Student: The target is a bacterial periplasmic or secreted lipoprotein, or possibly one domain of it: MPAKASELEKVARKLGFEKVRQKGSHARWQHSDGRSTTIPIHSNAEIGRWLFYQILKQLGITESEFNELR

The starting design is a 92-residue minibinder: DEYNMSFKEIAKLIEKKFGKKSLKRLYNFVKEIFDLARKGELDDSLFDDPFYDFIFQVEDDNPKISIDTDEMFRLFSNLMRLVLRLVKKAFH

Predicted complex (target, then binder):
């Protein structure tokens, strides 16, 4: 099932990431341990396959873990 | 129009302005875009996602720099045209 930007934001917050910068249609999220990811700001946007797996990789979680946290 | 640069010229500019770490990020970006284009999955909306991710990564590498996205977007538009040309060539 396609993920929405708001779902990725929720998971990022659960993992301890905070939004730290915004440029245009995207925001940068950072964790105190040095991990960072980029998430679109439009909350209802469906996230394409490339960006979804890129964000999961940058968050340091699997798709299974994302589905548990969403 | 004035940014009709080859990939080699774009790479030199990125390394000169932002360092070798940012150049490595450029190569990773090109590889990812080429793979998506080869699969027929690349479109205009997808371009924005990897573009901003790259910009933020370069700013992370260079914390005192805030990148002018208009100038970088023109460079990335040229890069996209070059990648698409390479994909078409590879499928002959």

How does it sit on the target?

Tutor: All structures and binding effects here are computed rather than measured. The binder's helix 3 lays F56 across the target's strands, against R21, Q22, K23, H26, A27, R28 and T38. Nearby, binder D53, E59 and D60 form salt bridges with the basic patch of target R21, K23 and R28. Binder E32, L36, L46 and P50 gather around W50, on a target helix.

Student: What happens with E41->N, E59->D, S66->E and I67->E together?

Tutor: The variant ranks far lower and has no reliable pose. In the parent, binder E41 pairs with target R49, E59 pairs with R21 and K23, and loop residues S66 and I67 hydrogen-bond to K23. A shorter aspartate at 59 may fall short of its partners, but the substitutions can't be judged separately.

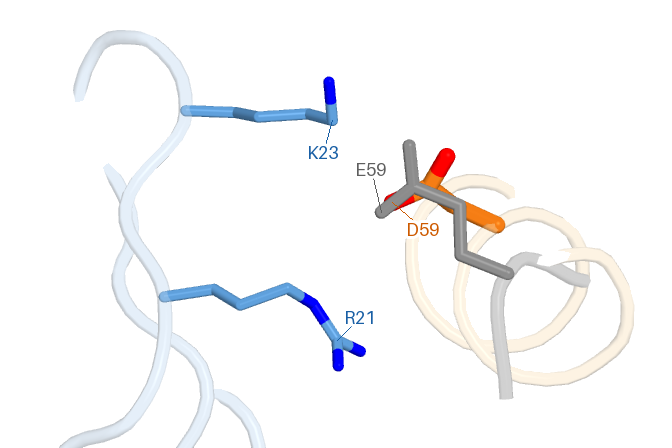
E59->D overlaid on the parent's pose near target R21 and K23, with the old side chain gray, the new one orange and target residues blue. Here and below, any dashes link polar atoms that lie close in one sampled model; some don't hold up in repeat predictions, and the text doesn't count them.

Student: And D49->N, in helix 3?

Tutor: It ranks higher and becomes the parent. The aspartate hydrogen-bonds to target H26 and rests against L51. Asparagine packs against both and hydrogen-bonds to the backbone of T38. Its amide can donate a hydrogen bond, unlike a carboxylate, which may explain the gain.

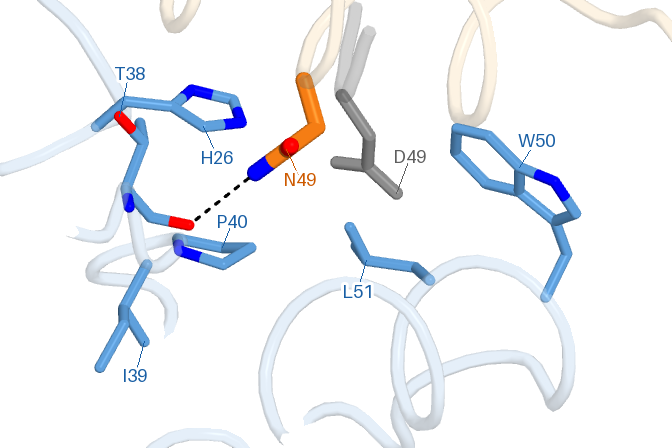
D49->N among target H26, T38 and L51.

Student: How about D48->E, N49->D, P50->V and F73->K?

Tutor: This is expected to be a stronger binder, and all four carry forward. Binder 49 returns to its H26 hydrogen bond, 48 still only grazes H26, and 73 makes no lasting target contact. Valine, like proline, sits against target W50, but restores a backbone NH that might steady helix 3. The contacts don't single out a cause, and undoing the asparagine need not have helped.

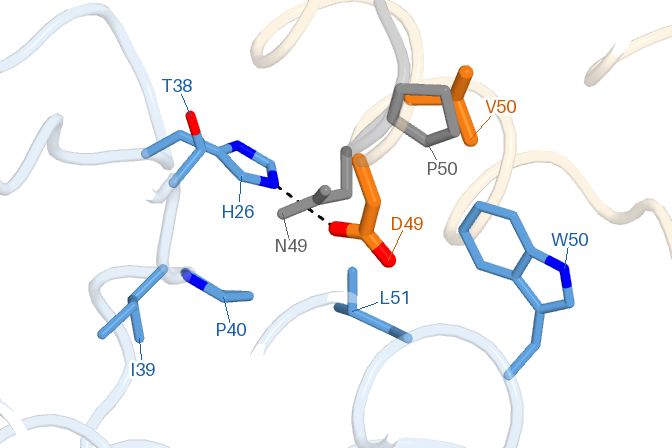
N49->D and P50->V near target H26, W50 and L51.

Student: What of E32->K, E41->R, F56->Y and D60->E?

Tutor: The ranking drops sharply, and no dependable pose emerges. The parent's E32 lies against target W50, E41 brushes it, and D60 engages R21, R28 and Q30. Two charge reversals beside a basic target could hurt, as could a hydroxyl added to the closely surrounded F56 ring or a longer acid at 60.

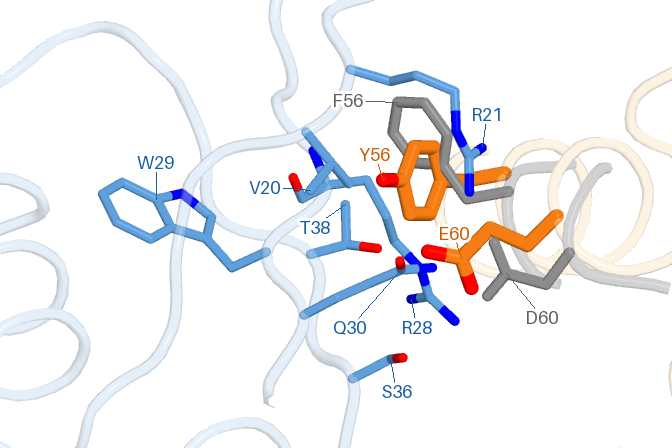
F56->Y and D60->E overlaid on the parent's pose near target R21, R28 and Q30.

Student: Does E32->N alone matter?

Tutor: It ranks about level, so the parent stays. Both side chains lie against target W50 from helix 2, suggesting that this contact doesn't need a negative charge.

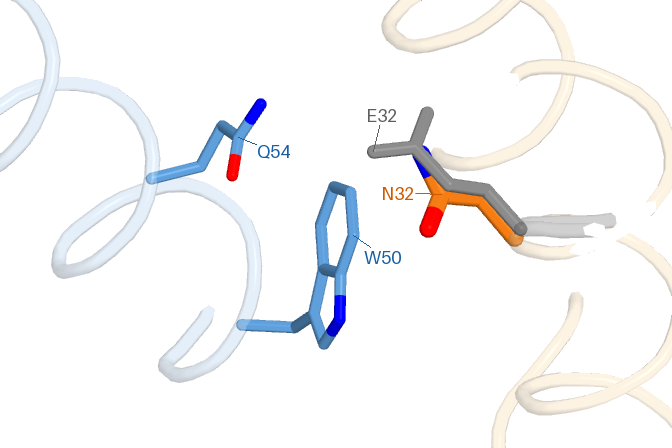
E32->N beside target W50 and Q54.

Student: What about E41->Q with E59->K?

Tutor: Expect a much weaker binder, with no convincing pose. The parent's E41 hardly reaches the target, whereas E59 forms salt bridges with R21 and K23. A lysine facing those positive charges is the likelier culprit, though it isn't isolated.

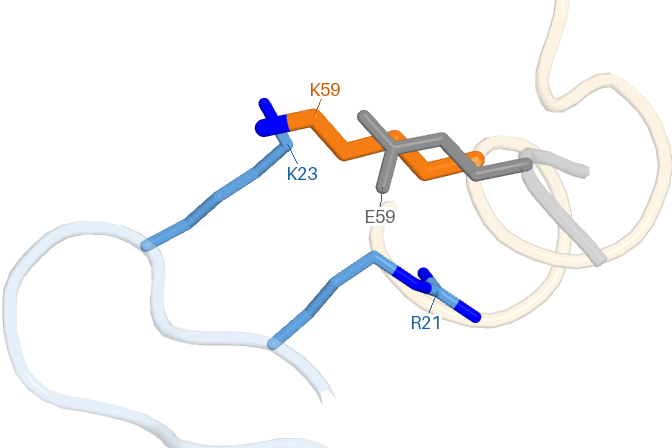
E59->K overlaid on the parent's pose near target R21 and K23.

Student: And F56->W?

Tutor: That ranks far lower. Tryptophan keeps most of phenylalanine's neighbours but loses target H26. Binder D53 gives up R28 and T38 for W50 and Q54, while L36 leaves W50 and E32 gains a hydrogen bond to it. The larger ring seems to fit only by shifting the surrounding interface.

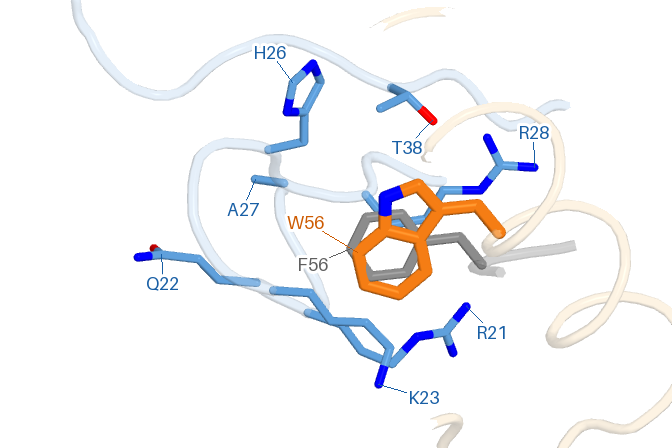
F56->W among target R21, K23, H26, R28 and T38.

Student: How does D49->Q do?

Tutor: The ranking is essentially unchanged, and it isn't kept. Glutamine retains the H26 hydrogen bond and L51 contact, adds packing against target H26 and P40, and hydrogen-bonds to the T38 backbone. Meanwhile, binder E59 stops packing against K23. A richer set of contacts need not improve the prediction.

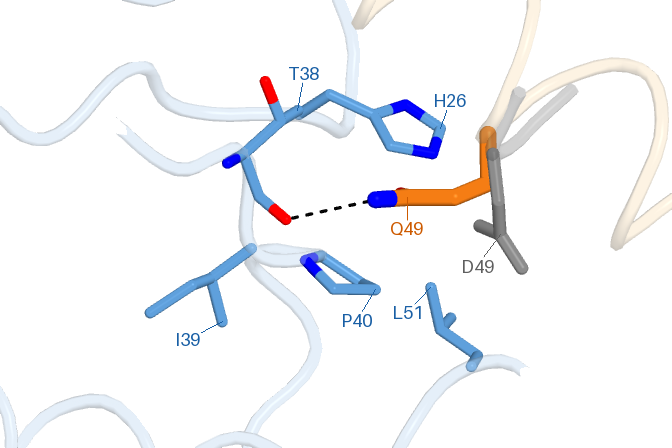
D49->Q near target H26, T38, P40 and L51.

Student: What does D60->R do?

Tutor: It is expected to be a far weaker binder. Aspartate pairs with target R21 and R28 and hydrogen-bonds to Q30. With arginine, the binder adopts a different pose, where residue 60 merely skims A45. Repulsion from the target's arginines is the natural inference, and here the substitution stands alone.

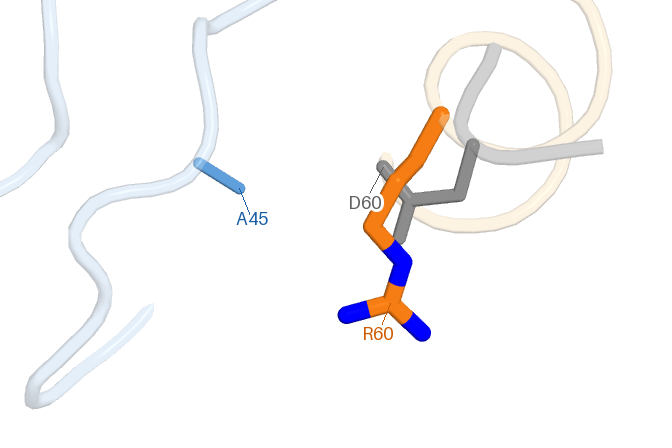
D60->R near target A45, with the parent overlaid on the new pose.

Student: And V50->I with D53->S?

Tutor: The pair ranks about the same, leaving the parent in place. Isoleucine meets target W50 as valine does. Serine only grazes R28 and T38, giving up aspartate's salt bridge to R28 and hydrogen bonds to T38 and Q58. Those bonds look dispensable, unless the isoleucine compensates for them.

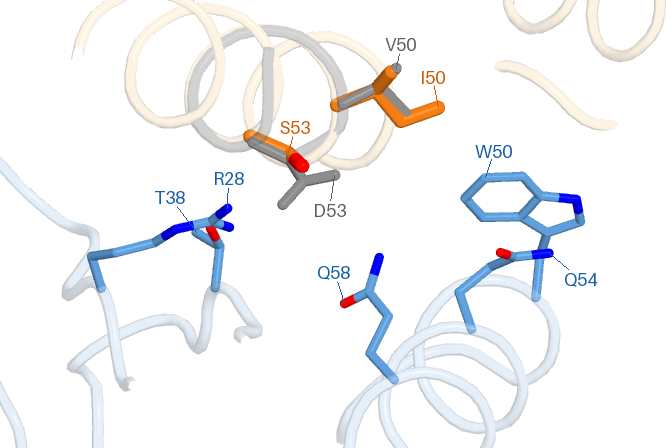
V50->I and D53->S near target R28, T38, W50 and Q58.

Student: What if E41->Q comes with E59->I?

Tutor: It ranks much lower, and the pose is unresolved. Isoleucine wouldn't repel target R21 and K23, but it cannot form the glutamate's salt bridges. Losing that attraction may be enough, although E41->Q is again present and could contribute.

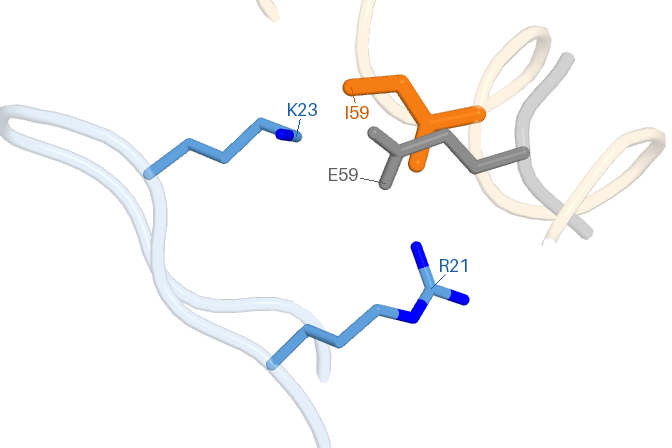
E59->I overlaid on the parent's pose near target R21 and K23.

Student: How do D53->N and F56->S fare?

Tutor: A far weaker binder is expected. Asparagine keeps only the hydrogen bond to target Q58. Serine hydrogen-bonds to T38, reaches R21 through its own backbone and touches R28, but the ring's broad packing is gone. Since D53->S is tolerated alongside V50->I, the missing ring is the likelier cause.

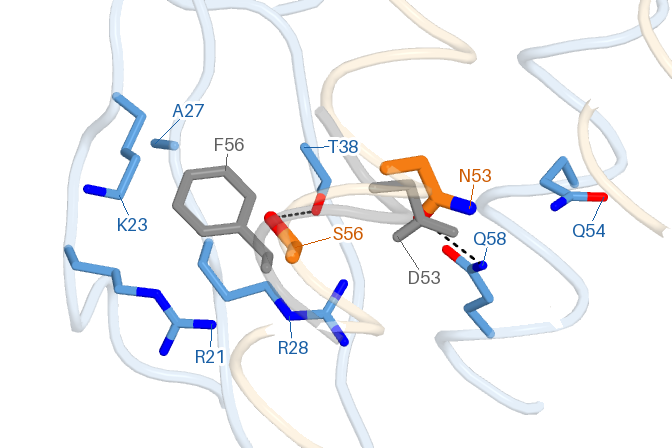
D53->N and F56->S near target R21, R28, T38 and Q58.

Student: What about E41->W, E48->D, F56->L and E59->S?

Tutor: This falls far below the parent and yields no trustworthy pose. Binder 41 and 48 are at the fringe of the parent's interface. Leucine lacks phenylalanine's flat face, and serine lacks the charge to pair with target R21 and K23; either loss might account for the drop.

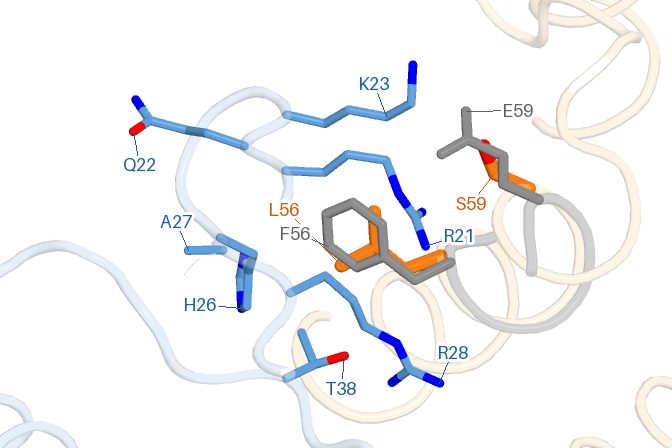
F56->L and E59->S overlaid on the parent's pose near target R21, K23 and R28.

Student: And E48->Q with M72->R?

Tutor: The variant ranks higher and takes over as parent. Glutamine lightly touches target S25 as well as H26, and binder F56 loses contact with Q22. In helix 4, arginine replaces a methionine with no lasting target contact and sits near K23, a like charge. These contacts don't explain the gain.

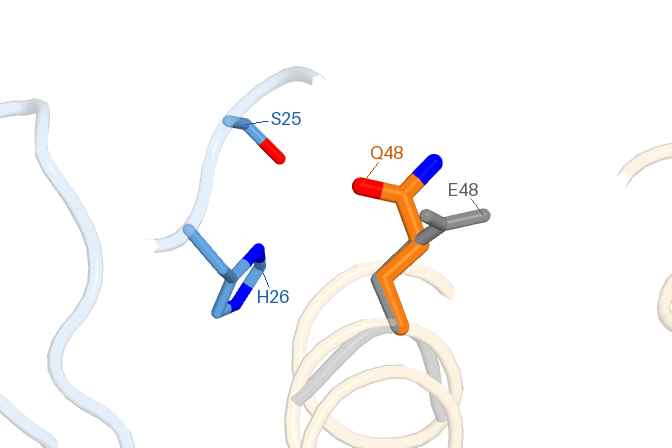
E48->Q beside target S25 and H26.

Student: What comes of E32->M, D53->N, Q57->K and E59->R?

Tutor: It is expected to be a much weaker binder, with no credible pose. The parent's E32 only brushes target W50 and Q54, and Q57 brushes R28. The variant removes the acids at 53 and 59 and adds positive charges by R21, K23 and R28. Repulsion is plausible, though no single substitution can be blamed.

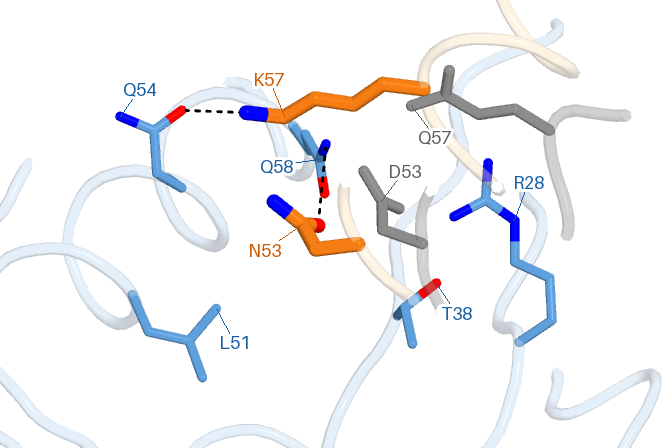
D53->N and Q57->K overlaid on the parent's pose near target R28, T38 and Q58.

Student: And L36->Y, in helix 2?

Tutor: It ranks lower, so leucine stays. Tyrosine still lies against target W50, which gains a hydrogen bond from binder E32 and packing from D49 and D53, but D53 no longer packs against T38. The bulkier ring may nudge the binder toward W50 at the expense of the strands.

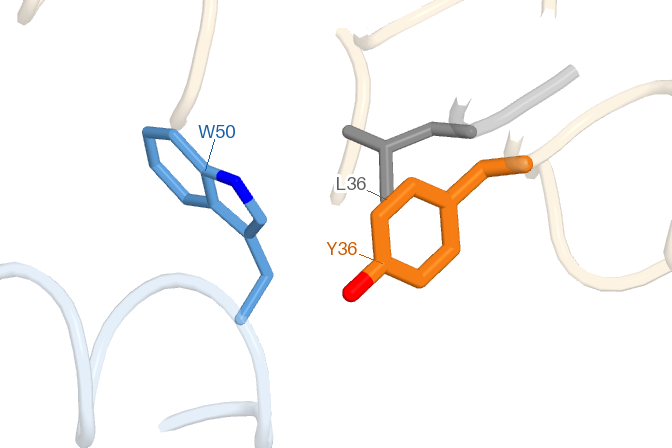
L36->Y against target W50.

Student: Which design is best overall?

Tutor: The parent from the round with E48->Q and M72->R: DEYNMSFKEIAKLIEKKFGKKSLKRLYNFVKEIFDLARKGELDDSLFQDVFYDFIFQVEDDNPKISIDTDERKRLFSNLMRLVLRLVKKAFH

It ranks far higher than the start and has a confidently predicted interface. Its net substitutions are D48->Q, P50->V, M72->R and F73->K.

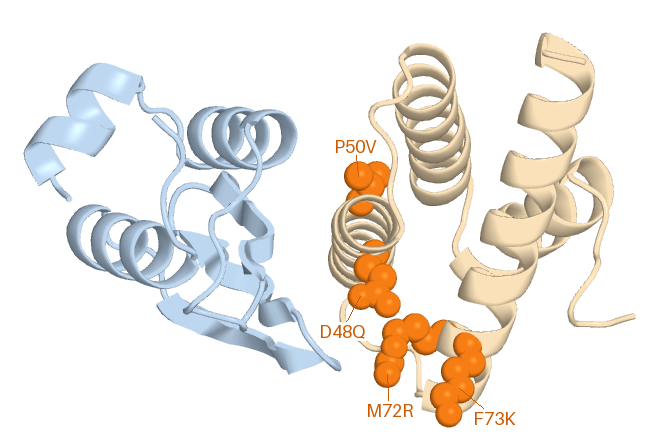
The final complex, with the target pale blue, the binder pale orange and side chains that differ from the start as orange spheres.

Student: So what does this target want from a binder?

Tutor: The predictions favor phenylalanine at binder 56, lying across the target's strands, with glutamate at 59 and aspartate at 60 facing R21, K23 and R28. The evidence is direct for 56 and 60; at 59 it comes only from combined substitutions. Binder Y52, S66 and I67 also contact K23, but none is tested alone.

Around target W50, the favored design uses aliphatic side chains: L36, L46 and V50. Binder 49 accepts aspartate, asparagine or glutamine near target H26, and the acids at 32 and 53 appear replaceable by asparagine and serine, respectively. The predictions argue against bulkier rings at 36 and 56 and positive charge at 60, and probably against shrinking 56 or removing the glutamate at 59.